The target is a stress-response A/B barrel domain-containing protein from Pentapetalae, and the binder is a nanobody of 113 residues.

Target: MEEAKGVVKHVLLAKFKEGTAQDQIDQLIKDYANLVNLIEPMKSFQWGKNVSIENLHQDFTHIFESTFESTEGVAEYVAHPAHVEYANLFLANLEKVLVIDYKPTTKVSNNQNDTTDRLQTLSSLYNCRISCKALEFIFTITSSFKAADVCVPKPTESLIFKSCSASSKSPMASS

Starting design: QVQLQESGGGLVQAGGSLRLSCAASGNDSDLGAMGWYRQAPGKEREFVAAIFTGGSAAYADSVKGRFTISRDNAKNTVYLQMNSLKPEDTAVYYCASGSKGYWGQGTQVTVSS

Modelled complex:
């Protein structure tokens, strides 16, 4: 298996508070997309409504995906003034939120006919299940500082800042 | 579909003030978040400030307390009030809005010591 070169996916699952106007949701999404122009490490953005039919979606309605070239790029994004301010606006409108940052793993296929086709098919199914399992895995592994917060739909900017601060604790410098 | 025109740059002495404007024109008046970047010679573009549709603003640490971003939705215009200017603020200032890749032509700000 080969890790994708310098790619980190930032995945945000959201459910908006009941009664949030569609115009307000549209404005929030437009502002989210514009972060690509305002935050250099954020290389791309896409989003969609949940169309899952397996009923394993835990009522999340929207998914937002951003691409970064490194975990350092994600940390810069999280601390970026535009993100900090946007997160305050966005999270205040959410009933619940879940954020996963991951490095995609891709099986490099050997170009041998039937074997290659079978391996690519299996890899696609595996990556789909890893995405669901990665959400569960991350919650389990981060039990020391994020498990309860991630399982509770309580969007707070302080949780985002706390994760960023924890990764930079070695310097001990105040901002 | 949206055209951005920056203005208000110029030459100013350190400690002085300038006000940049970014007028948006085109068929769509709902621009979403807007912001300012700057690029000094030989450097990469640097985030300066952003303002969201609801009026909230964000600033780079290097300009906090000196620069103020605002918007006039009736005029589709974003302003950057720059006070206490330093030679380090010398750059071409670009307005950004809309989808990725929407930039104005830029306006030169030169701060002499």
């Amino acid at each position: 298996m080969e890790e994708a070169k310098g790619v980190v996916k930032h995945v945000l699952l959201a459910k908006f508070k009941e009664g949030t106007a569609q115009d307000q949701i549209d404005q929030l999404i437009k502002d989210y997309a514009n972060l690509v122009n305002l935050i250099e490490p954020m290389k791309s953005f896409q989003w969609g409504k949940n169309v899952s039919i397996e009923n394993l979606h835990q009522d999340f309605t929207h998914i937002f995906e951003s691409t970064f070239e490194s975990t350092e790029g994600v940390a810069e994004y999280v601390a970026h003034p535009a993100h900090v301010e946007y997160a305050n606006l966005f999270l205040a409108n959410l009933e619940k939120v879940l954020v996963i940052d991951y490095k995609p793993t891709t099986k490099v296929s050997n170009n041998q006919n039937d074997t290659t086709d079978r391996l690519q098919t299996l890899s696609s199914l595996y990556n789909c299940r890893i995405s669901c399992k990665a959400l569960e895995f991350i919650f389990t592994i981060t039990s020391s500082f994020k498990a309860a917060d991630v399982c509770v739909p309580k969007p707070t900017e302080s949780l985002i800042f706390k994760s960023c601060s924890a990764s930079s604790k070695s310097p001990m410098a105040s901002s | 579909q949206v055209q951005l025109q920056e203005s208000g740059g110029g030459l100013v002495q350190a400690g002085g003030s300038l006000r940049l404007s970014c007028a948006a024109s085109g068929n769509d008046s709902d621009l979403g978040a807007m912001g300012w970047y700057r690029q000094a010679p030989g450097k990469e573009r640097e985030f300066v400030a952003a303002i969201f549709t609801g009026g909230s603003a964000a600033y780079a640490d290097s300009v906090k307390g000196r620069f103020t971003i605002s918007r006039d939705n009736a005029k589709n215009t974003v302003y950057l009030q720059m006070n206490s200017l330093k030679p380090e603020d010398t750059a071409v200032y670009y307005c950004a809005s809309g989808s990725k890749g929407y930039w104005g032509q830029g306006t030169q700000v030169t701060v002499s010591s």

The nanobody sits against a largely helical patch. Its CDR2 residue Phe52 nestles among the target's Asp31, Leu35, Ala82, Glu85, Tyr86 and Leu89, flanked by framework aromatics and by hydrogen bonds from all three CDR loops. Numbering is sequential along each chain, with no antibody scheme applied. Every structure and every effect on binding here is computed, not measured.

The first variant changes the binder's Asp30 to Met and Phe52 to Gly, removing a salt bridge to the target's Lys30 and that central ring. It comes out far behind the start in the prediction, with no reliable placement on the target. Losing either anchor could be responsible.

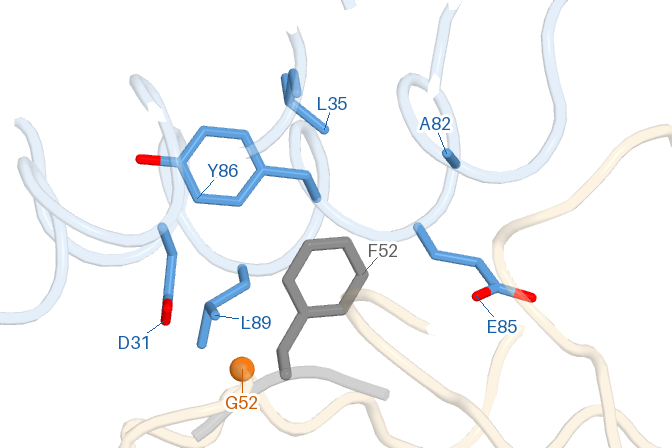
Phe52 to Gly near the target's Asp31, Leu35 and Tyr86, with the old side chain gray, the new one orange and target residues blue. Throughout, dashed lines are the polar contacts of just the one model drawn; the text counts only contacts that most of the models share.

Next come Ser56 to Trp in CDR2 and Lys100 to Gly in CDR3. The serine hydrogen-bonds to the target's Glu85 and touches Leu89, while the lysine only grazes its Asn37. The pair is predicted to be beneficial and becomes the current lead. Trp56 rests on Leu89, Gly100 stays peripheral, and Phe52 loses touch with Glu85 and Leu89. Covering the leucine or shedding a flexible, charged chain might explain the gain.

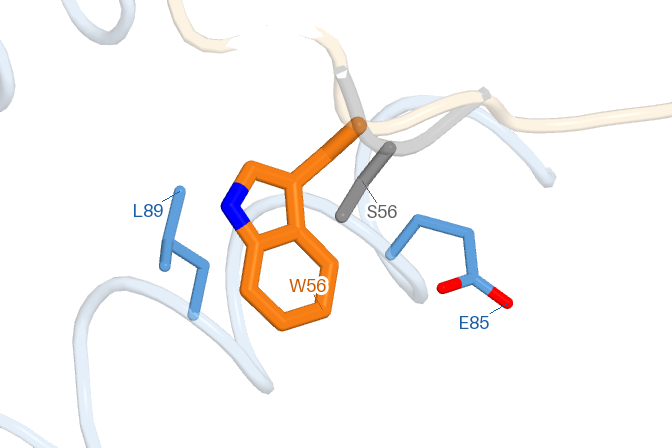
Ser56 to Trp beside the target's Glu85 and Leu89.

Gly98 to Asn and Ser99 to Thr alter CDR3 residues whose backbones hydrogen-bond to the target's Asn37 and Asn34, respectively. This variant is expected to be a much weaker binder, and it finds no convincing pose. Added bulk may disturb the loop shape those bonds require.

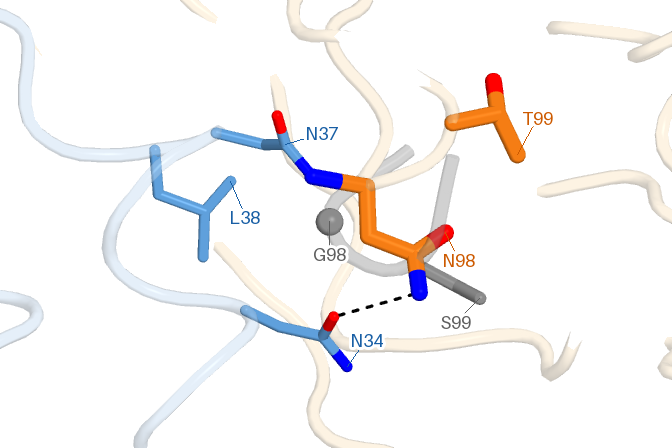
Gly98 to Asn and Ser99 to Thr near the target's Asn34, Asn37 and Leu38.

In CDR2, Thr53 to Asn is paired with Gly54 to Arg. The threonine hydrogen-bonds to the target's Gln27 and Asp31, and the glycine just brushes that aspartate. The variant falls behind the current lead in the prediction. Both new residues touch Gln27 and the arginine reaches Gln24, but this probably cannot repay the lost hydrogen bonds.

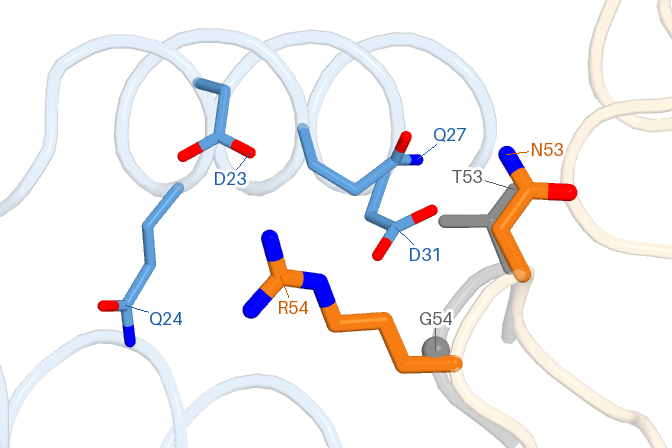
Thr53 to Asn and Gly54 to Arg near the target's Gln24, Gln27 and Asp31.

Ser99 to Gln, on its own, replaces a residue that holds the target's Asn34 through its backbone. The edit is predicted to be beneficial and joins the current lead. Gln99 hydrogen-bonds to Asn34, and the binder's Ala33 gains a backbone bond to it too. A longer side chain with an amide tip seems a good partner for this asparagine.

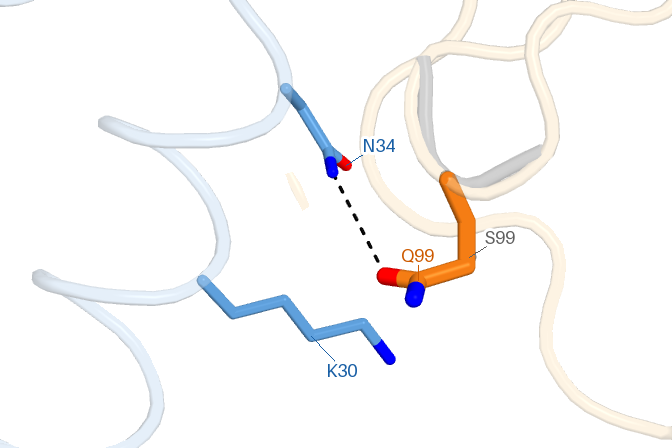
Ser99 to Gln near the target's Lys30 and Asn34, with the old binder overlaid on the new pose.

Ala96 to Phe and Gly101 to Arg enlarge CDR3 residues that lightly touch the target's Leu38 and Asn37. The prediction puts this variant far behind. Each new side chain presses against that same neighbor, but the binder's Tyr37, Phe47 and Thr53 lose packing against the target's Leu38, Ala82 and Asp31, respectively. The extra volume may nudge the nanobody out of position.

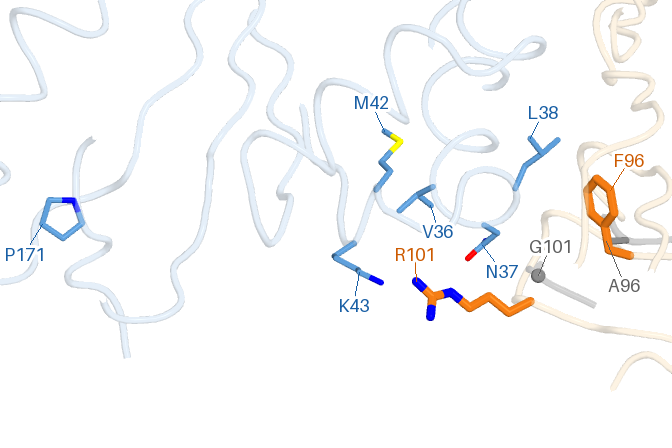
Ala96 to Phe and Gly101 to Arg near the target's Val36, Asn37 and Leu38.

Another variant combines Phe52 to Leu with Gly98 to Asn. The ring lies against the target's Asp31, Leu35, Ala82 and Tyr86, and the glycine's backbone bonds to Asn34 and Asn37. The result is predicted to be strongly deleterious, with no dependable pose. Leucine may underfill the ring's site, though Asn98 also appeared in an earlier large loss.

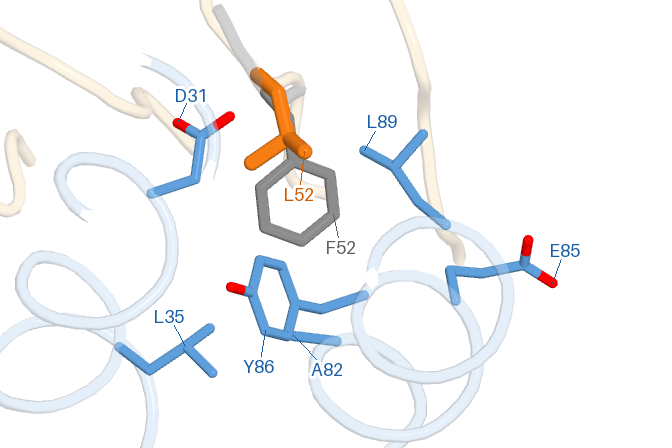
Phe52 to Leu near the target's Leu35, Ala82 and Tyr86, overlaid on the earlier design's pose.

The binder's Leu31 to Asp puts a charge on a CDR1 residue that skims the target's Asn34. A weaker binder is expected. The aspartate forms a salt bridge with the target's Lys30 and the binder's Tyr37 bonds to His80, but Gln99 loses its hydrogen bond to Asn34. That looks like a poor trade, and the leucine may also help shape its own loop.

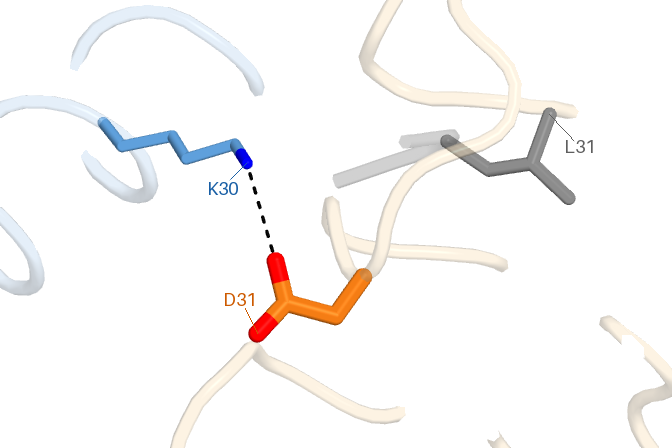
The binder's Leu31 to Asp near the target's Lys30, with the old binder overlaid on the new pose.

Ser97 to Leu changes a CDR3 residue with only faint contact to the target's Asn37. It comes out behind in the prediction. The leucine adds little contact itself, yet the interface rearranges: Phe52 leaves the target's Tyr86 and meets Asn34 and Leu38, while Phe47 and Thr53 lose packing. The effect is probably indirect, through the loop's shape.

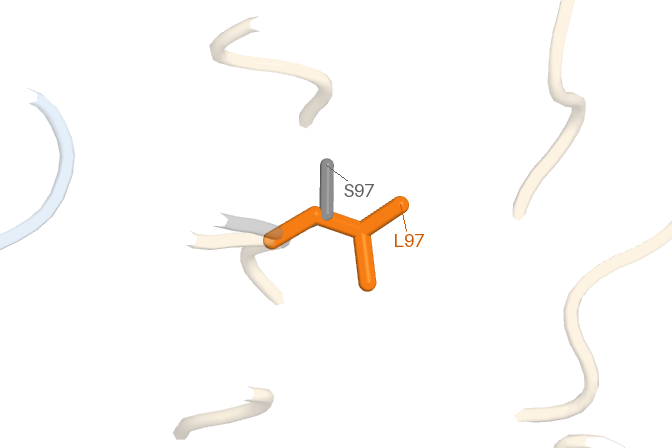
Ser97 to Leu, with no target residue near enough to be drawn.

Met34 to Phe, in the binder's CDR1, comes with Trp56 to Ser. The methionine is marginally in contact with the target's Leu38, and the tryptophan covers Leu89. The pair comes out ahead in the prediction and becomes the current lead. Phe34 hardly meets Leu38, and Ser56 only grazes Glu85 and Leu89, so contacts do not explain the gain. Phe34 might improve the nanobody's internal packing, but neither edit is tested alone.

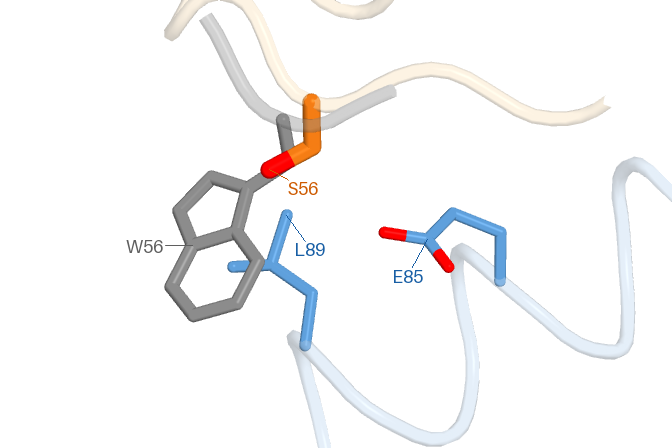
Trp56 to Ser beside the target's Glu85 and Leu89.

Phe52 to Gln, as a single edit, replaces the ring lying among the target's Asp31, Leu35, Ala82, Glu85 and Tyr86. It is expected to be a far weaker binder, and its placement becomes uncertain. Here the loss belongs to position 52 alone. A flexible polar chain presumably cannot substitute for a broad hydrophobic face against Leu35 and Tyr86.

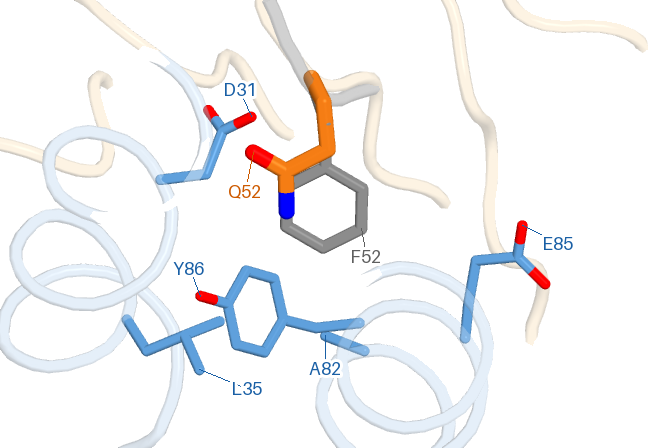
Phe52 to Gln near the target's Leu35, Ala82 and Tyr86, overlaid on the earlier design's pose.

Gly32 to Pro in CDR1 accompanies Ala58 to Val in CDR2. The glycine brushes the target's Lys30 and Asn34, and the alanine sits against Glu85. Together they are predicted to be strongly deleterious. Pro32 leans on Asn34 and Val58 adds contact with Pro81 and Ala82, but Gln99 stops bonding to Asn34, and Thr53 to Gln27. A stiffer loop or a bulkier residue 58 could be pulling these polar partners apart.

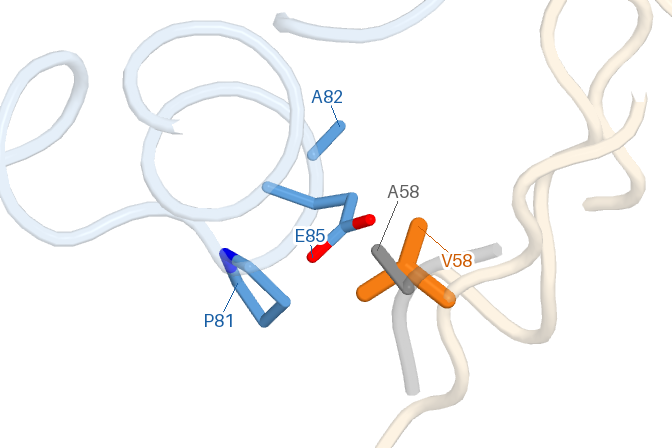
Ala58 to Val beside the target's Pro81, Ala82 and Glu85.

The binder's Asp30 to Gln and Ser56 to Phe replace the salt-bridge partner of the target's Lys30 and a light contact with Glu85 and Leu89. This variant trails in the prediction. Gln30 scarcely reaches the lysine, Phe56 rests on Leu89, and Phe52 loses Glu85. Since an earlier lead accommodated an aromatic at 56, the missing salt bridge is the likelier cause.

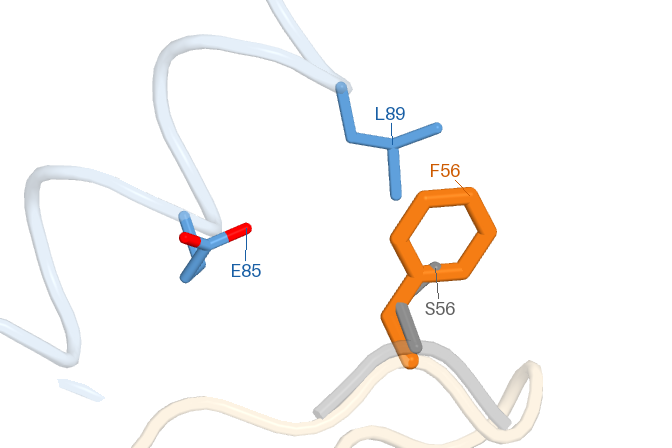
Ser56 to Phe beside the target's Glu85 and Leu89.

Ser56 to Arg changes only that lightly engaged serine beside the target's Glu85 and Leu89. It is predicted to be neutral, so the current lead keeps serine. Arg56 makes a salt bridge with Glu85 and lies along Leu89. The cost of desolvating and ordering a long side chain may cancel those gains.

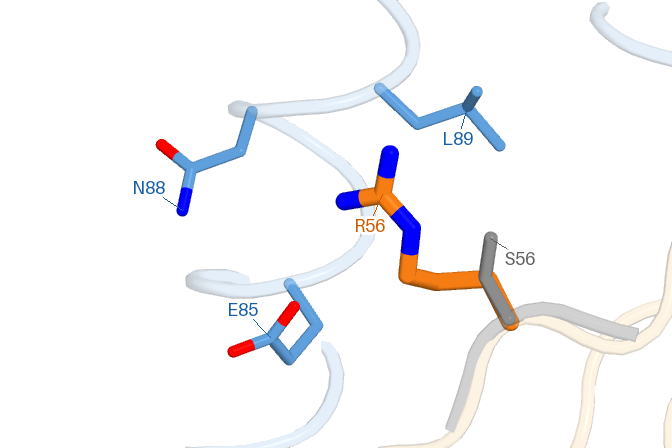
Ser56 to Arg near the target's Glu85, Asn88 and Leu89.

Phe52 to Gln is then combined with Gly98 to Arg, altering both the central ring and the residue whose backbone bonds to the target's Asn37. The variant lands far behind in the prediction, without a credible pose. Gln52 did as much by itself, so little can be learned about the arginine.

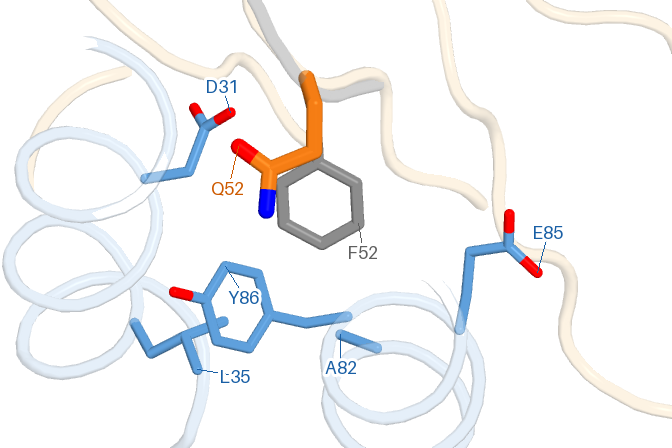
Phe52 to Gln near the target's Asp31, Leu35 and Tyr86, overlaid on the earlier design's pose.

Gly32 to Asp and Ser56 to Glu add acids where the binder lightly touches the target's Lys30 and Asn34, and its Glu85 and Leu89. A much weaker binder is expected. Asp32 takes over the Lys30 salt bridge from the binder's Asp30, while Ala33 and Gln99 lose their backbone bonds to Asn34. Glu56 touches Leu89 but may be repelled by Glu85, so either edit could contribute.

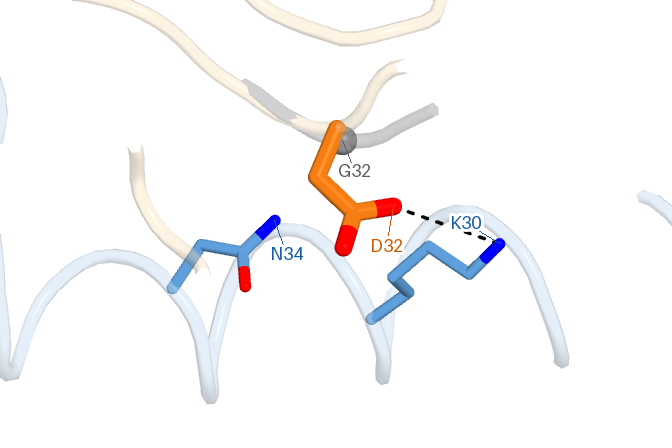
Gly32 to Asp near the target's Lys30 and Asn34.

The best design overall carries Met34 to Phe, Ser99 to Gln and Lys100 to Gly, with position 56 back at serine. It comes out far ahead of the start in the prediction, and its interface is modelled with confidence.

Final design: QVQLQESGGGLVQAGGSLRLSCAASGNDSDLGAFGWYRQAPGKEREFVAAIFTGGSAAYADSVKGRFTISRDNAKNTVYLQMNSLKPEDTAVYYCASGQGGYWGQGTQVTVSS

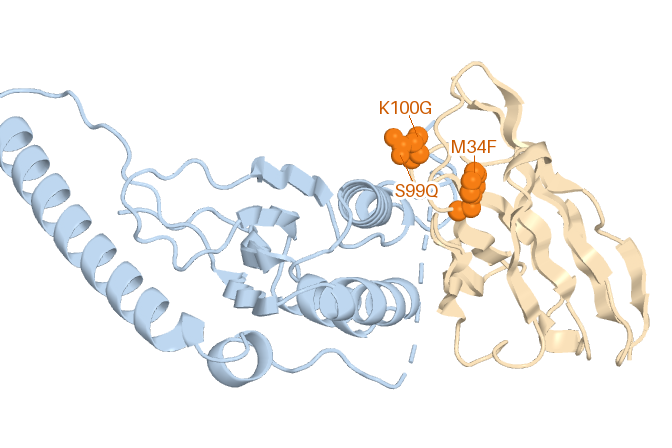
The whole final complex, with the target pale blue, the binder pale orange and side chains that differ from the start as orange spheres.

For this target, the predictions favor an aromatic ring at binder position 52, set among the target's Leu35, Ala82 and Tyr86, with the binder's Tyr37 against Leu38 and Phe47 against His80, Pro81 and Ala82. Around that core they favor well-placed polar groups: an acid at 30 for the target's Lys30, threonine at 53 for its Gln27 and Asp31, and glutamine at 99, working with the Ala33 backbone, for its Asn34. Position 56 is more permissive, accepting serine or arginine about equally.

The predictions disfavor extra bulk at binder positions 96 to 98 and 101, replacing Gly32, and additional acids in CDR1, though most of that evidence comes from paired edits. Above all, they discourage buying a new contact at the expense of the ring's seat or the hydrogen bonds to the target's Asn34.